Designing an antibody Fv against the toxin RelE

This site on the addiction module toxin RelE asks a binder to handle mixed chemistry. Nonpolar side chains lie among asparagines, threonines and charges of both signs, and covering the former risks cutting the latter off from water. All structures here are computer models, and every effect on binding is predicted from their interfaces rather than measured.

The target sequence: MRIYSKSTLIEFWKKNPKSEKQLRAFYSIIKNTEFKNSNEVIALFNTADVVKDGKIIFNICRNDFRLIVKFNYQKHAAFIRFIGTHKEYDKLNIESL

The starting heavy and light chains: VH: QVQLVQSGAEVKKPGSSVKVSCKASGYTFSDYEISWVRQAPGQGLEYLGIIDILFDSTNYNEKFKGRVTITADKSTSTAYMELSSLRSEDTAVYYCARGTDLRTLRSGAMGVWGQGTMVTVSS VL: DVVMTQSPLSLPVTLGQPASISCRSSQSLVYSEGKSLLYWFQQRPGQSPRRLIYEASNRDSGVPDRFSGSGSGTDFTLKISRVEAEDVGVYYCMQSLKGRYTFGQGTKLEIK

Modelled complex:
């Protein structure tokens, strides 16, 4: 999958250094894997949550951080819609992302 | 050479908690998921939950959410399952099993199993 | 949750004869074109479960070729071409869709 964008992840882990190792691993897995649908994503990431509109929620560093990615399977693209703390996540309107 | 070795049998009173360990060897611990399953005497298999060790994230069977906690210690290559507020119906053999390799999409669910840990809850 | 239903629940078989176990899921287990998240496990008396078949039809390493899995979507079959004494035990199907694993009730295979 093409990821839009790596710079969003880099900016986050520079501010949150404990997330760097896991976000690099996440980026590598998504970049090197072609997913055809959400079932394939969940088959790999058994702890991720599928939500509306092609969005999938990933947990990073236990429950410290939430990562929301919108997948366009037809375009082979993954869009980073949100990365932040659990507190920042709790304030989101996920439908607007 | 891939092994999951669990802690020994336990006898517990109702209302207490139990923590079962699962020590992994022969592979890169953080690359794989660990899941937990139980089997009551004479009964079938029941899924408890899973941990994605690379990201330290969990998913639980809703039946046990609130009573079960699954954790991992990367420094010791050991996964743990803790079940609280024990009842007599929690008497079972508890198994850990290694799941999918997160880097290769290979192996699939529950390819390697621990030997099981008998937990007896009696009043 | 996805409900997994096995039949029969008890399977007496004459030594050397074939055996067949059915598993049905309440939802399609297809996660990719031609691939289903369906697994078969064997539990011999007093032992931990052992995976036999992954993704409906793929035999694990070290599993004898007399074991075969077939099916797709919602209907699956485990076959043993010639039952041997060591095949006694309970057989479970399992699905892994959405990371919420569920098992069939189990099929107890016995030599009659």
């Amino acid at each position: 999958m093409r990821i839009y964008s790596k710079s969003t992840l880099i900016e986050f882990w520079k501010k949150n250094p404990k997330s760097e190792k896991q976000l690099r691993a996440f980026y590598s897995i998504i970049k090197n894997t072609e997913f055809k649908n959400s079932n394939e994503v969940i088959a790999l990431f058994n702890t991720a949550d599928v939500v509306k509109d092609g969005k999938i929620i990933f947990n990073i560093c236990r429950n410290d951080f939430r990562l929301i990615v919108k997948f366009n399977y037809q375009k082979h693209a993954a869009f980073i819609r949100f990365i932040g703390t659990h507190k920042e996540y709790d304030k989101l309107n996920i439908e607007s992302l | 050479q891939v092994q999951l070795v669990q802690s020994g049998a336990e006898v517990k009173k109702p209302g207490s908690s139990v923590k079962v360990s699962c020590k992994a060897s022969g592979y890169t611990f953080s690359d794989y998921e660990i899941s937990w399953v139980r089997q009551a005497p004479g009964q079938g298999l029941e899924y408890l939950g899973i941990i994605d060790i690379l990201f330290d994230s969990t998913n639980y069977n809703e039946k046990f959410k609130g009573r079960v906690t699954i954790t991992a210690d990367k420094s010791t290559s050991t996964a743990y399952m803790e079940l609280s507020s024990l009842r007599s119906e929690d008497t079972a053999v508890y198994y850990c099993a290694r799941g999918t390799d997160l880097r290769t999409l290979r192996s699939g669910a529950m390819g390697v199993w621990g030997q099981g840990t008998m937990v007896t809850v009696s009043s | 949750d996805v409900v997994m239903t096995q039949s029969p629940l008890s399977l007496p078989v004459t030594l050397g004869q074939p055996a067949s176990i059915s598993c049905r899921s309440s939802q399609s287990l297809v996660y990719s074109e031609g691939k289903s998240l369906l697994y078969w496990f064997q539990q011999r008396p007093g032992q931990s479960p052992r995976r036999l078949i992954y993704e409906a039809s793929n035999r694990d390493s070290g599993v004898p070729d007399r074991f075969s899995g077939s099916g797709s979507g919602t209907d699956f079959t485990l076959k043993i071409s010639r039952v041997e004494a060591e095949d006694v035990g309970v057989y479970y199907c399992m699905q892994s869709l959405k990371g919420r694993y569920t098992f069939g009730q189990g099929t107890k295979l016995e030599i009659k």

Numbering is sequential along each chain. Each design is built on, and compared with, the best one so far, called the reference.

The first design, with aspartate in place of light Glu33 in CDR-L1, is predicted to impair binding severely. The glutamate forms a salt bridge with target Lys36. Aspartate has the same charge and less reach, but the variant cannot be placed reliably on the target, so the cause is uncertain. The starting Fv remains the reference.

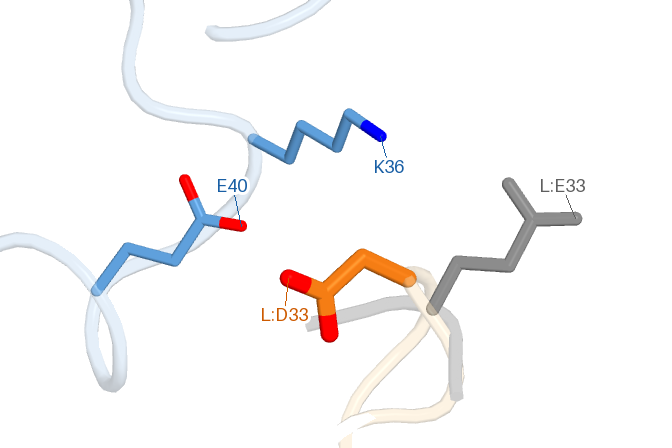
Aspartate (orange) in place of light Glu33 (gray), laid onto the earlier pose, with target Lys36 and Glu40 in blue. In every panel, a dashed line is a polar contact in that particular model; a bond that most other predictions lack is treated as absent in the text.

Leucine in place of heavy Ser57, together with valine in place of heavy Arg103, is predicted to impair binding greatly. Ser57, in CDR-H2, hydrogen bonds to target Thr47, while Arg103, in CDR-H3, only grazes target Ala25. A leucine side chain cannot supply that bond, but no dependable pose emerges and neither substitution can be singled out. Both are dropped.

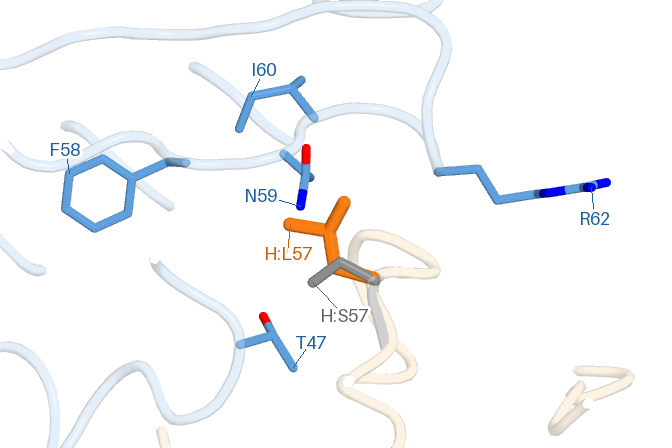
Leucine in place of heavy Ser57, laid onto the earlier pose, with target Thr47, Phe58, Asn59, Ile60 and Arg62.

With glutamate in place of heavy Asp56 and lysine in place of heavy Leu105, binding is predicted to improve. Asp56 lies against target Arg62 and shares a backbone hydrogen bond with it; the longer glutamate trades that bond for a salt bridge. In CDR-H3, lysine rests on target Thr33 and Leu44 as leucine did, presumably through its hydrocarbon stem. Heavy Phe55 loses touch with target Ala25 and Ile29. The salt bridge is a plausible source of the gain, though the substitutions are not tested apart. Both enter the reference.

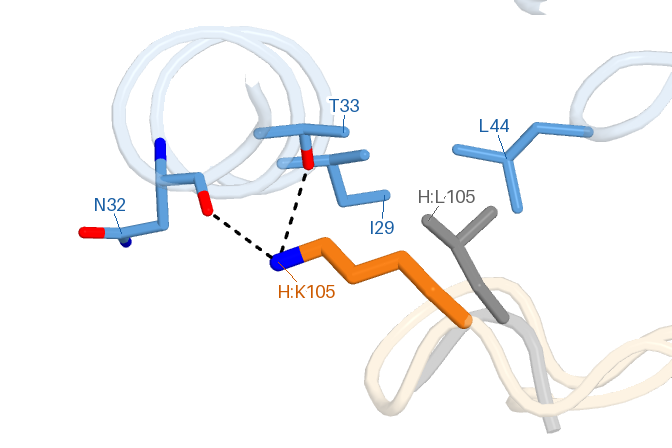
Lysine in place of heavy Leu105, with target Ile29, Asn32, Thr33 and Leu44.

Aspartate in place of light Glu33, tried on this new background, leaves predicted binding about the same. The salt bridge to target Lys36 disappears, while neighbouring light Ser32 settles against that lysine and other contacts rearrange. The bridge therefore seems dispensable here, and the contacts do not explain why the same substitution fared so differently before. The reference keeps glutamate.

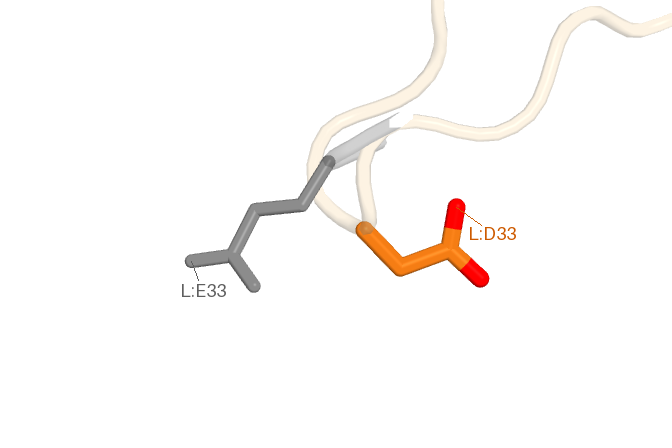
Aspartate in place of light Glu33, with the old binder laid onto the new pose and no target residue near enough to draw.

Tyrosine in place of heavy Lys105 is predicted to impair binding. The ring retains the contacts with target Thr33 and Leu44 and also reaches target Phe35, so lost packing is not the explanation. A rigid aromatic group may suit this spot less well than an aliphatic chain. Lysine stays.

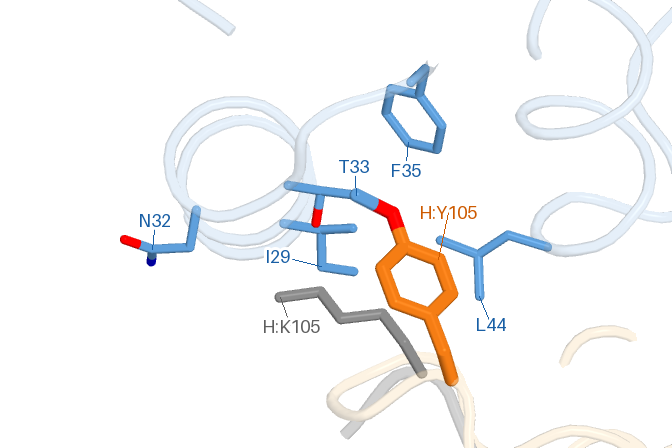
Tyrosine in place of heavy Lys105, with target Ile29, Asn32, Thr33, Phe35 and Leu44.

Alanine in place of heavy Glu33, in CDR-H1, is predicted to improve binding. The glutamate hydrogen bonds to both the side chain and backbone of target Asn46, whereas alanine makes no lasting contact. Elsewhere, heavy Glu56 gains a hydrogen bond to target Gln22. One reading is that stripping water from a carboxylate costs more than bonds to a neutral partner repay. This design becomes the reference.

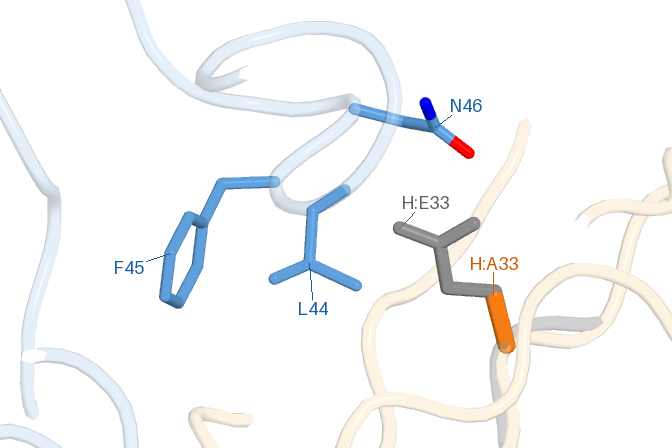
Alanine in place of heavy Glu33, with target Leu44, Phe45 and Asn46.

Valine in place of heavy Leu54, in CDR-H2, makes little difference to predicted binding. The backbone hydrogen bond to target Gln22 survives, but the shorter side chain no longer meets target Ala25, suggesting that this contact is worth little. Leucine is retained.

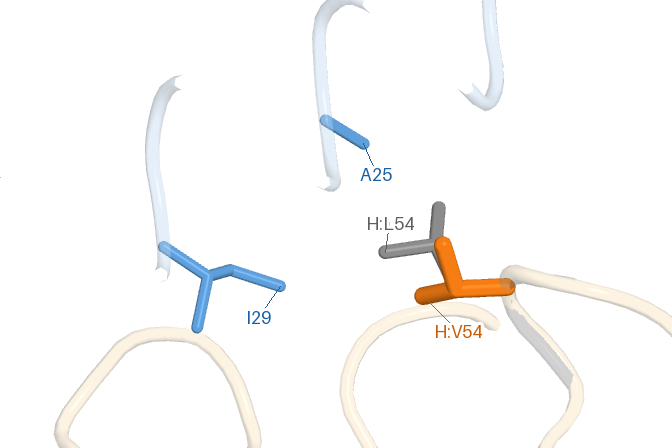
Valine in place of heavy Leu54, with target Ala25 and Ile29.

A design with asparagine in place of heavy Ser57 and serine in place of heavy Lys105 is predicted to impair binding sharply. Asparagine keeps the hydrogen bond to target Thr47, bonds to the backbone of target Asn59 and touches target Arg62. The new serine merely brushes target Leu44, giving up lysine's packing and its bond to the backbone of target Asn32. Uncovering that patch may be costly, but the larger residue at heavy position 57 could also be responsible. Neither is kept.

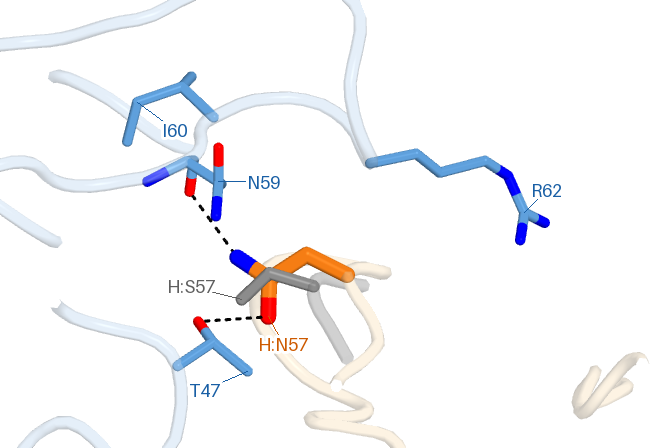
Asparagine in place of heavy Ser57, with target Thr47, Asn59, Ile60 and Arg62.

With leucine in place of heavy Phe55 and valine in place of light Lys98, the predicted effect is impaired binding. The phenyl ring, in CDR-H2, sits among target Gln22, Phe26, Phe45 and Ile60. Leucine keeps the nonpolar partners but loses Gln22, and its backbone hydrogen bond shifts from target Arg62 to Cys61. In CDR-L3, valine loses lysine's contact with target Ile42. Poorer filling at either place could account for the result, and the reference stands.

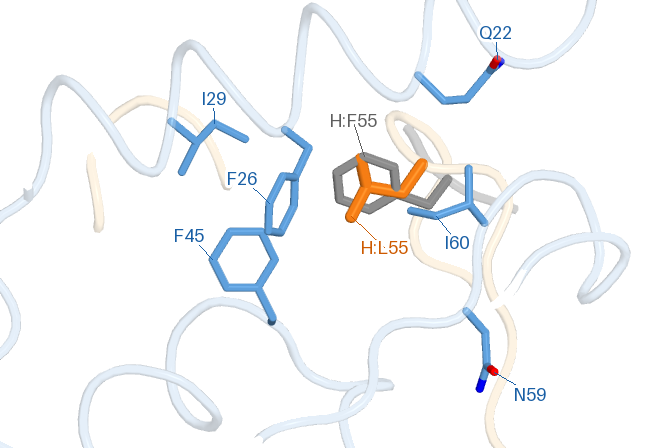
Leucine in place of heavy Phe55, with target Gln22, Phe26, Ile29, Phe45, Asn59 and Ile60.

Proline in place of heavy Ser107, in CDR-H3, is predicted to improve binding. Serine has no consistent partner on the target, whereas the proline ring rests against target Ala43, and heavy Thr100 gains a hydrogen bond to target Asn46. Proline adds nonpolar surface and restricts the backbone, so it may also steady the loop in a useful shape. It is carried into the reference.

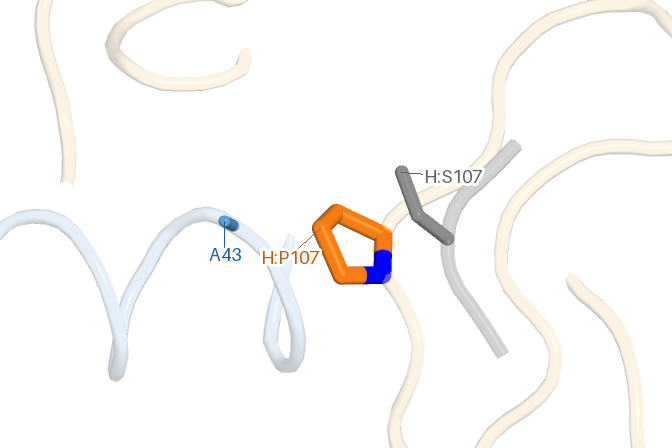
Proline in place of heavy Ser107, with target Ala43.

With lysine in place of light Ser32, in CDR-L1, predicted binding is essentially unchanged. Lysine still lies against target Glu40 but loses serine's hydrogen bond to it, and the opposite charges form no salt bridge. A new contact between light Leu37 and target Ala43 may offset the loss. Serine stays.

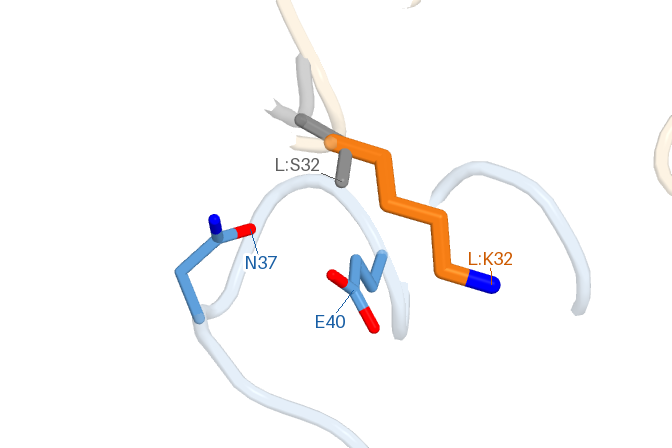
Lysine in place of light Ser32, with target Asn37 and Glu40.

Histidine in place of heavy Ser57 is predicted to impair binding. It preserves the hydrogen bond to target Thr47 and adds others to target Asn59 and Asn63, so the contacts alone do not explain the result. Since the leucine and asparagine designs also fell behind, a preference for a small residue here is a reasonable inference. The reference is unchanged.

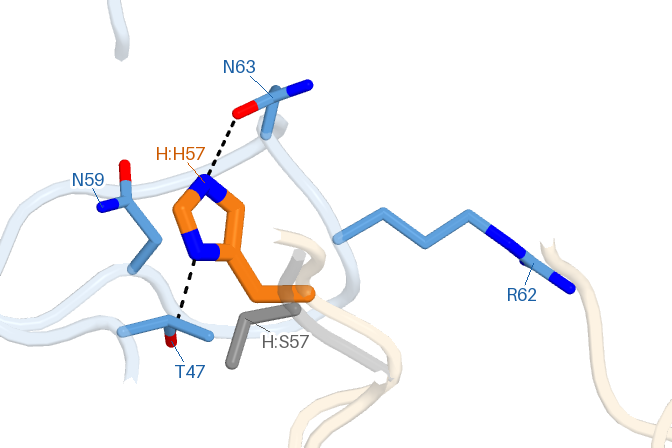
Histidine in place of heavy Ser57, with target Thr47, Asn59, Arg62 and Asn63.

Putting aspartate in place of heavy Glu56 and lysine in place of heavy Arg106 is predicted to impair binding. Here aspartate maintains both the packing and the salt bridge with target Arg62. In CDR-H3, lysine just skims target Leu44, where arginine had no stable contact, and light Tyr101 loses its hydrogen bond to target Asn46. Glutamate's length may give a better bridge geometry, but the paired substitution leaves that open. The design is set aside.

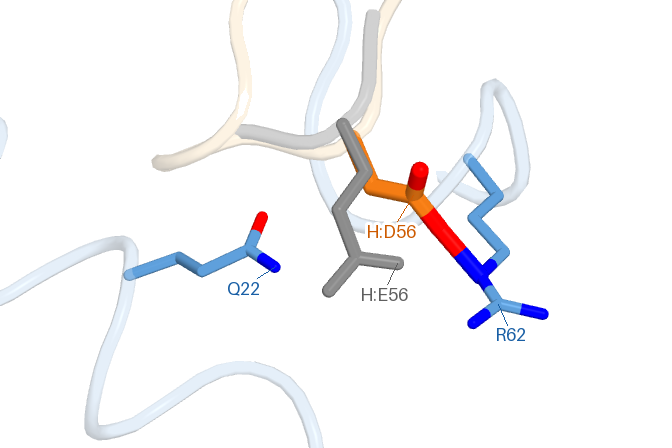
Aspartate in place of heavy Glu56, with target Gln22 and Arg62.

Tryptophan in place of heavy Glu56 is predicted to impair binding severely. It lies against target Arg62 and makes a backbone hydrogen bond with it, but the neutral indole cannot form a salt bridge. Lost charge pairing, perhaps with added bulk, is the likely cost. Glutamate remains.

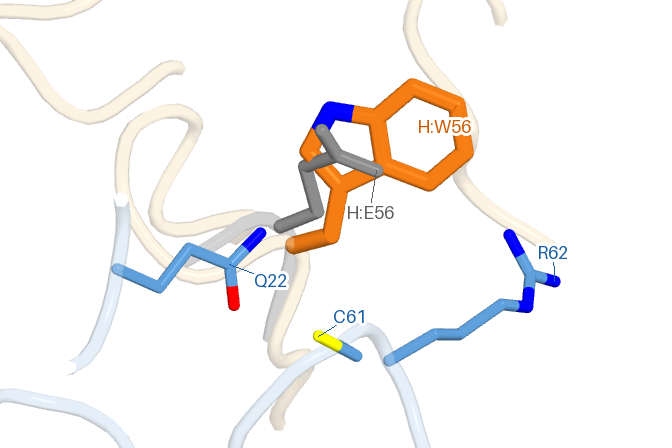
Tryptophan in place of heavy Glu56, with target Gln22, Cys61 and Arg62.

Glutamine in place of heavy Asn59, in CDR-H2, is predicted to be about neutral for binding. The longer amide still touches target Thr47 but gives up the hydrogen bond to the backbone of target Asn46, while heavy Ser57 gains contact with target Asn59. The lost bond appears minor or compensated, and the reference keeps asparagine.

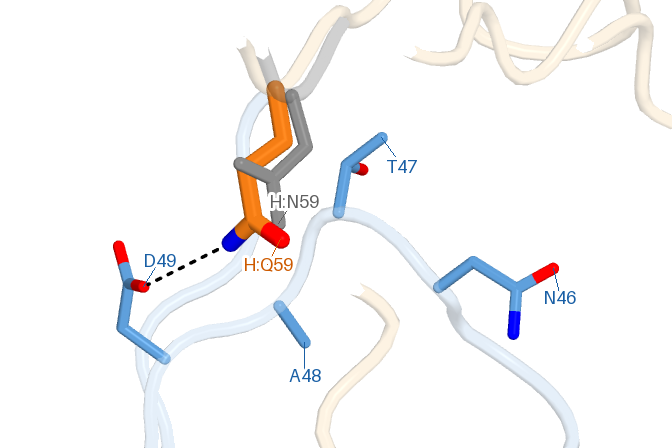
Glutamine in place of heavy Asn59, with target Asn46, Thr47, Ala48 and Asp49.

The best design overall carries heavy Ala33, Glu56, Lys105 and Pro107 with the original light chain. It is predicted to bind far better than the starting Fv, and its interface is modelled with confidence.

Its sequences: VH: QVQLVQSGAEVKKPGSSVKVSCKASGYTFSDYAISWVRQAPGQGLEYLGIIDILFESTNYNEKFKGRVTITADKSTSTAYMELSSLRSEDTAVYYCARGTDLRTKRPGAMGVWGQGTMVTVSS VL: DVVMTQSPLSLPVTLGQPASISCRSSQSLVYSEGKSLLYWFQQRPGQSPRRLIYEASNRDSGVPDRFSGSGSGTDFTLKISRVEAEDVGVYYCMQSLKGRYTFGQGTKLEIK

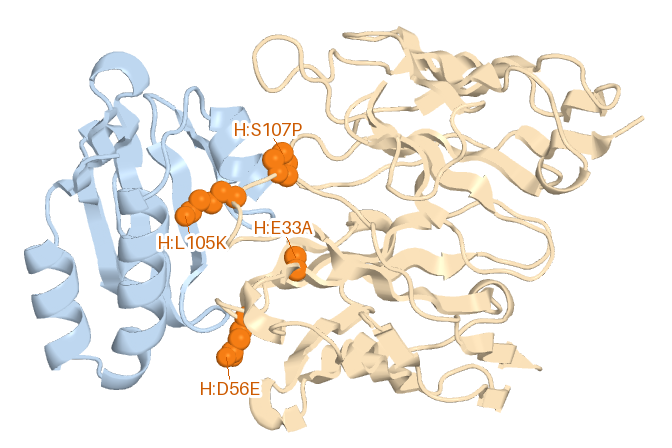
The whole final complex, with the target pale blue, the binder pale orange and the side chains that differ from the start as orange spheres.

For this target, the predictions favor a CDR-H2 with an aromatic ring at heavy 55 against target Phe26, Phe45 and Ile60, a glutamate at heavy 56 paired with target Arg62, and a small hydroxyl-bearing residue at heavy 57 beside target Thr47. In CDR-H3 they favor a long aliphatic stem at heavy 105 across target Thr33 and Leu44, and proline at heavy 107 against target Ala43. The cases for the ring, the long stem and glutamate over aspartate rest on paired substitutions and are less certain. Near target Asn46 they favor a small, uncharged heavy 33, leaving hydrogen bonding to neutral partners such as heavy Thr100 and light Tyr101. Light Tyr31, never varied, covers target Asn39, Glu40 and Ala43. What they suggest avoiding is a carboxylate at heavy 33, bulky rings at heavy 56, 57 or 105, and the assumption that extra contacts make a better design.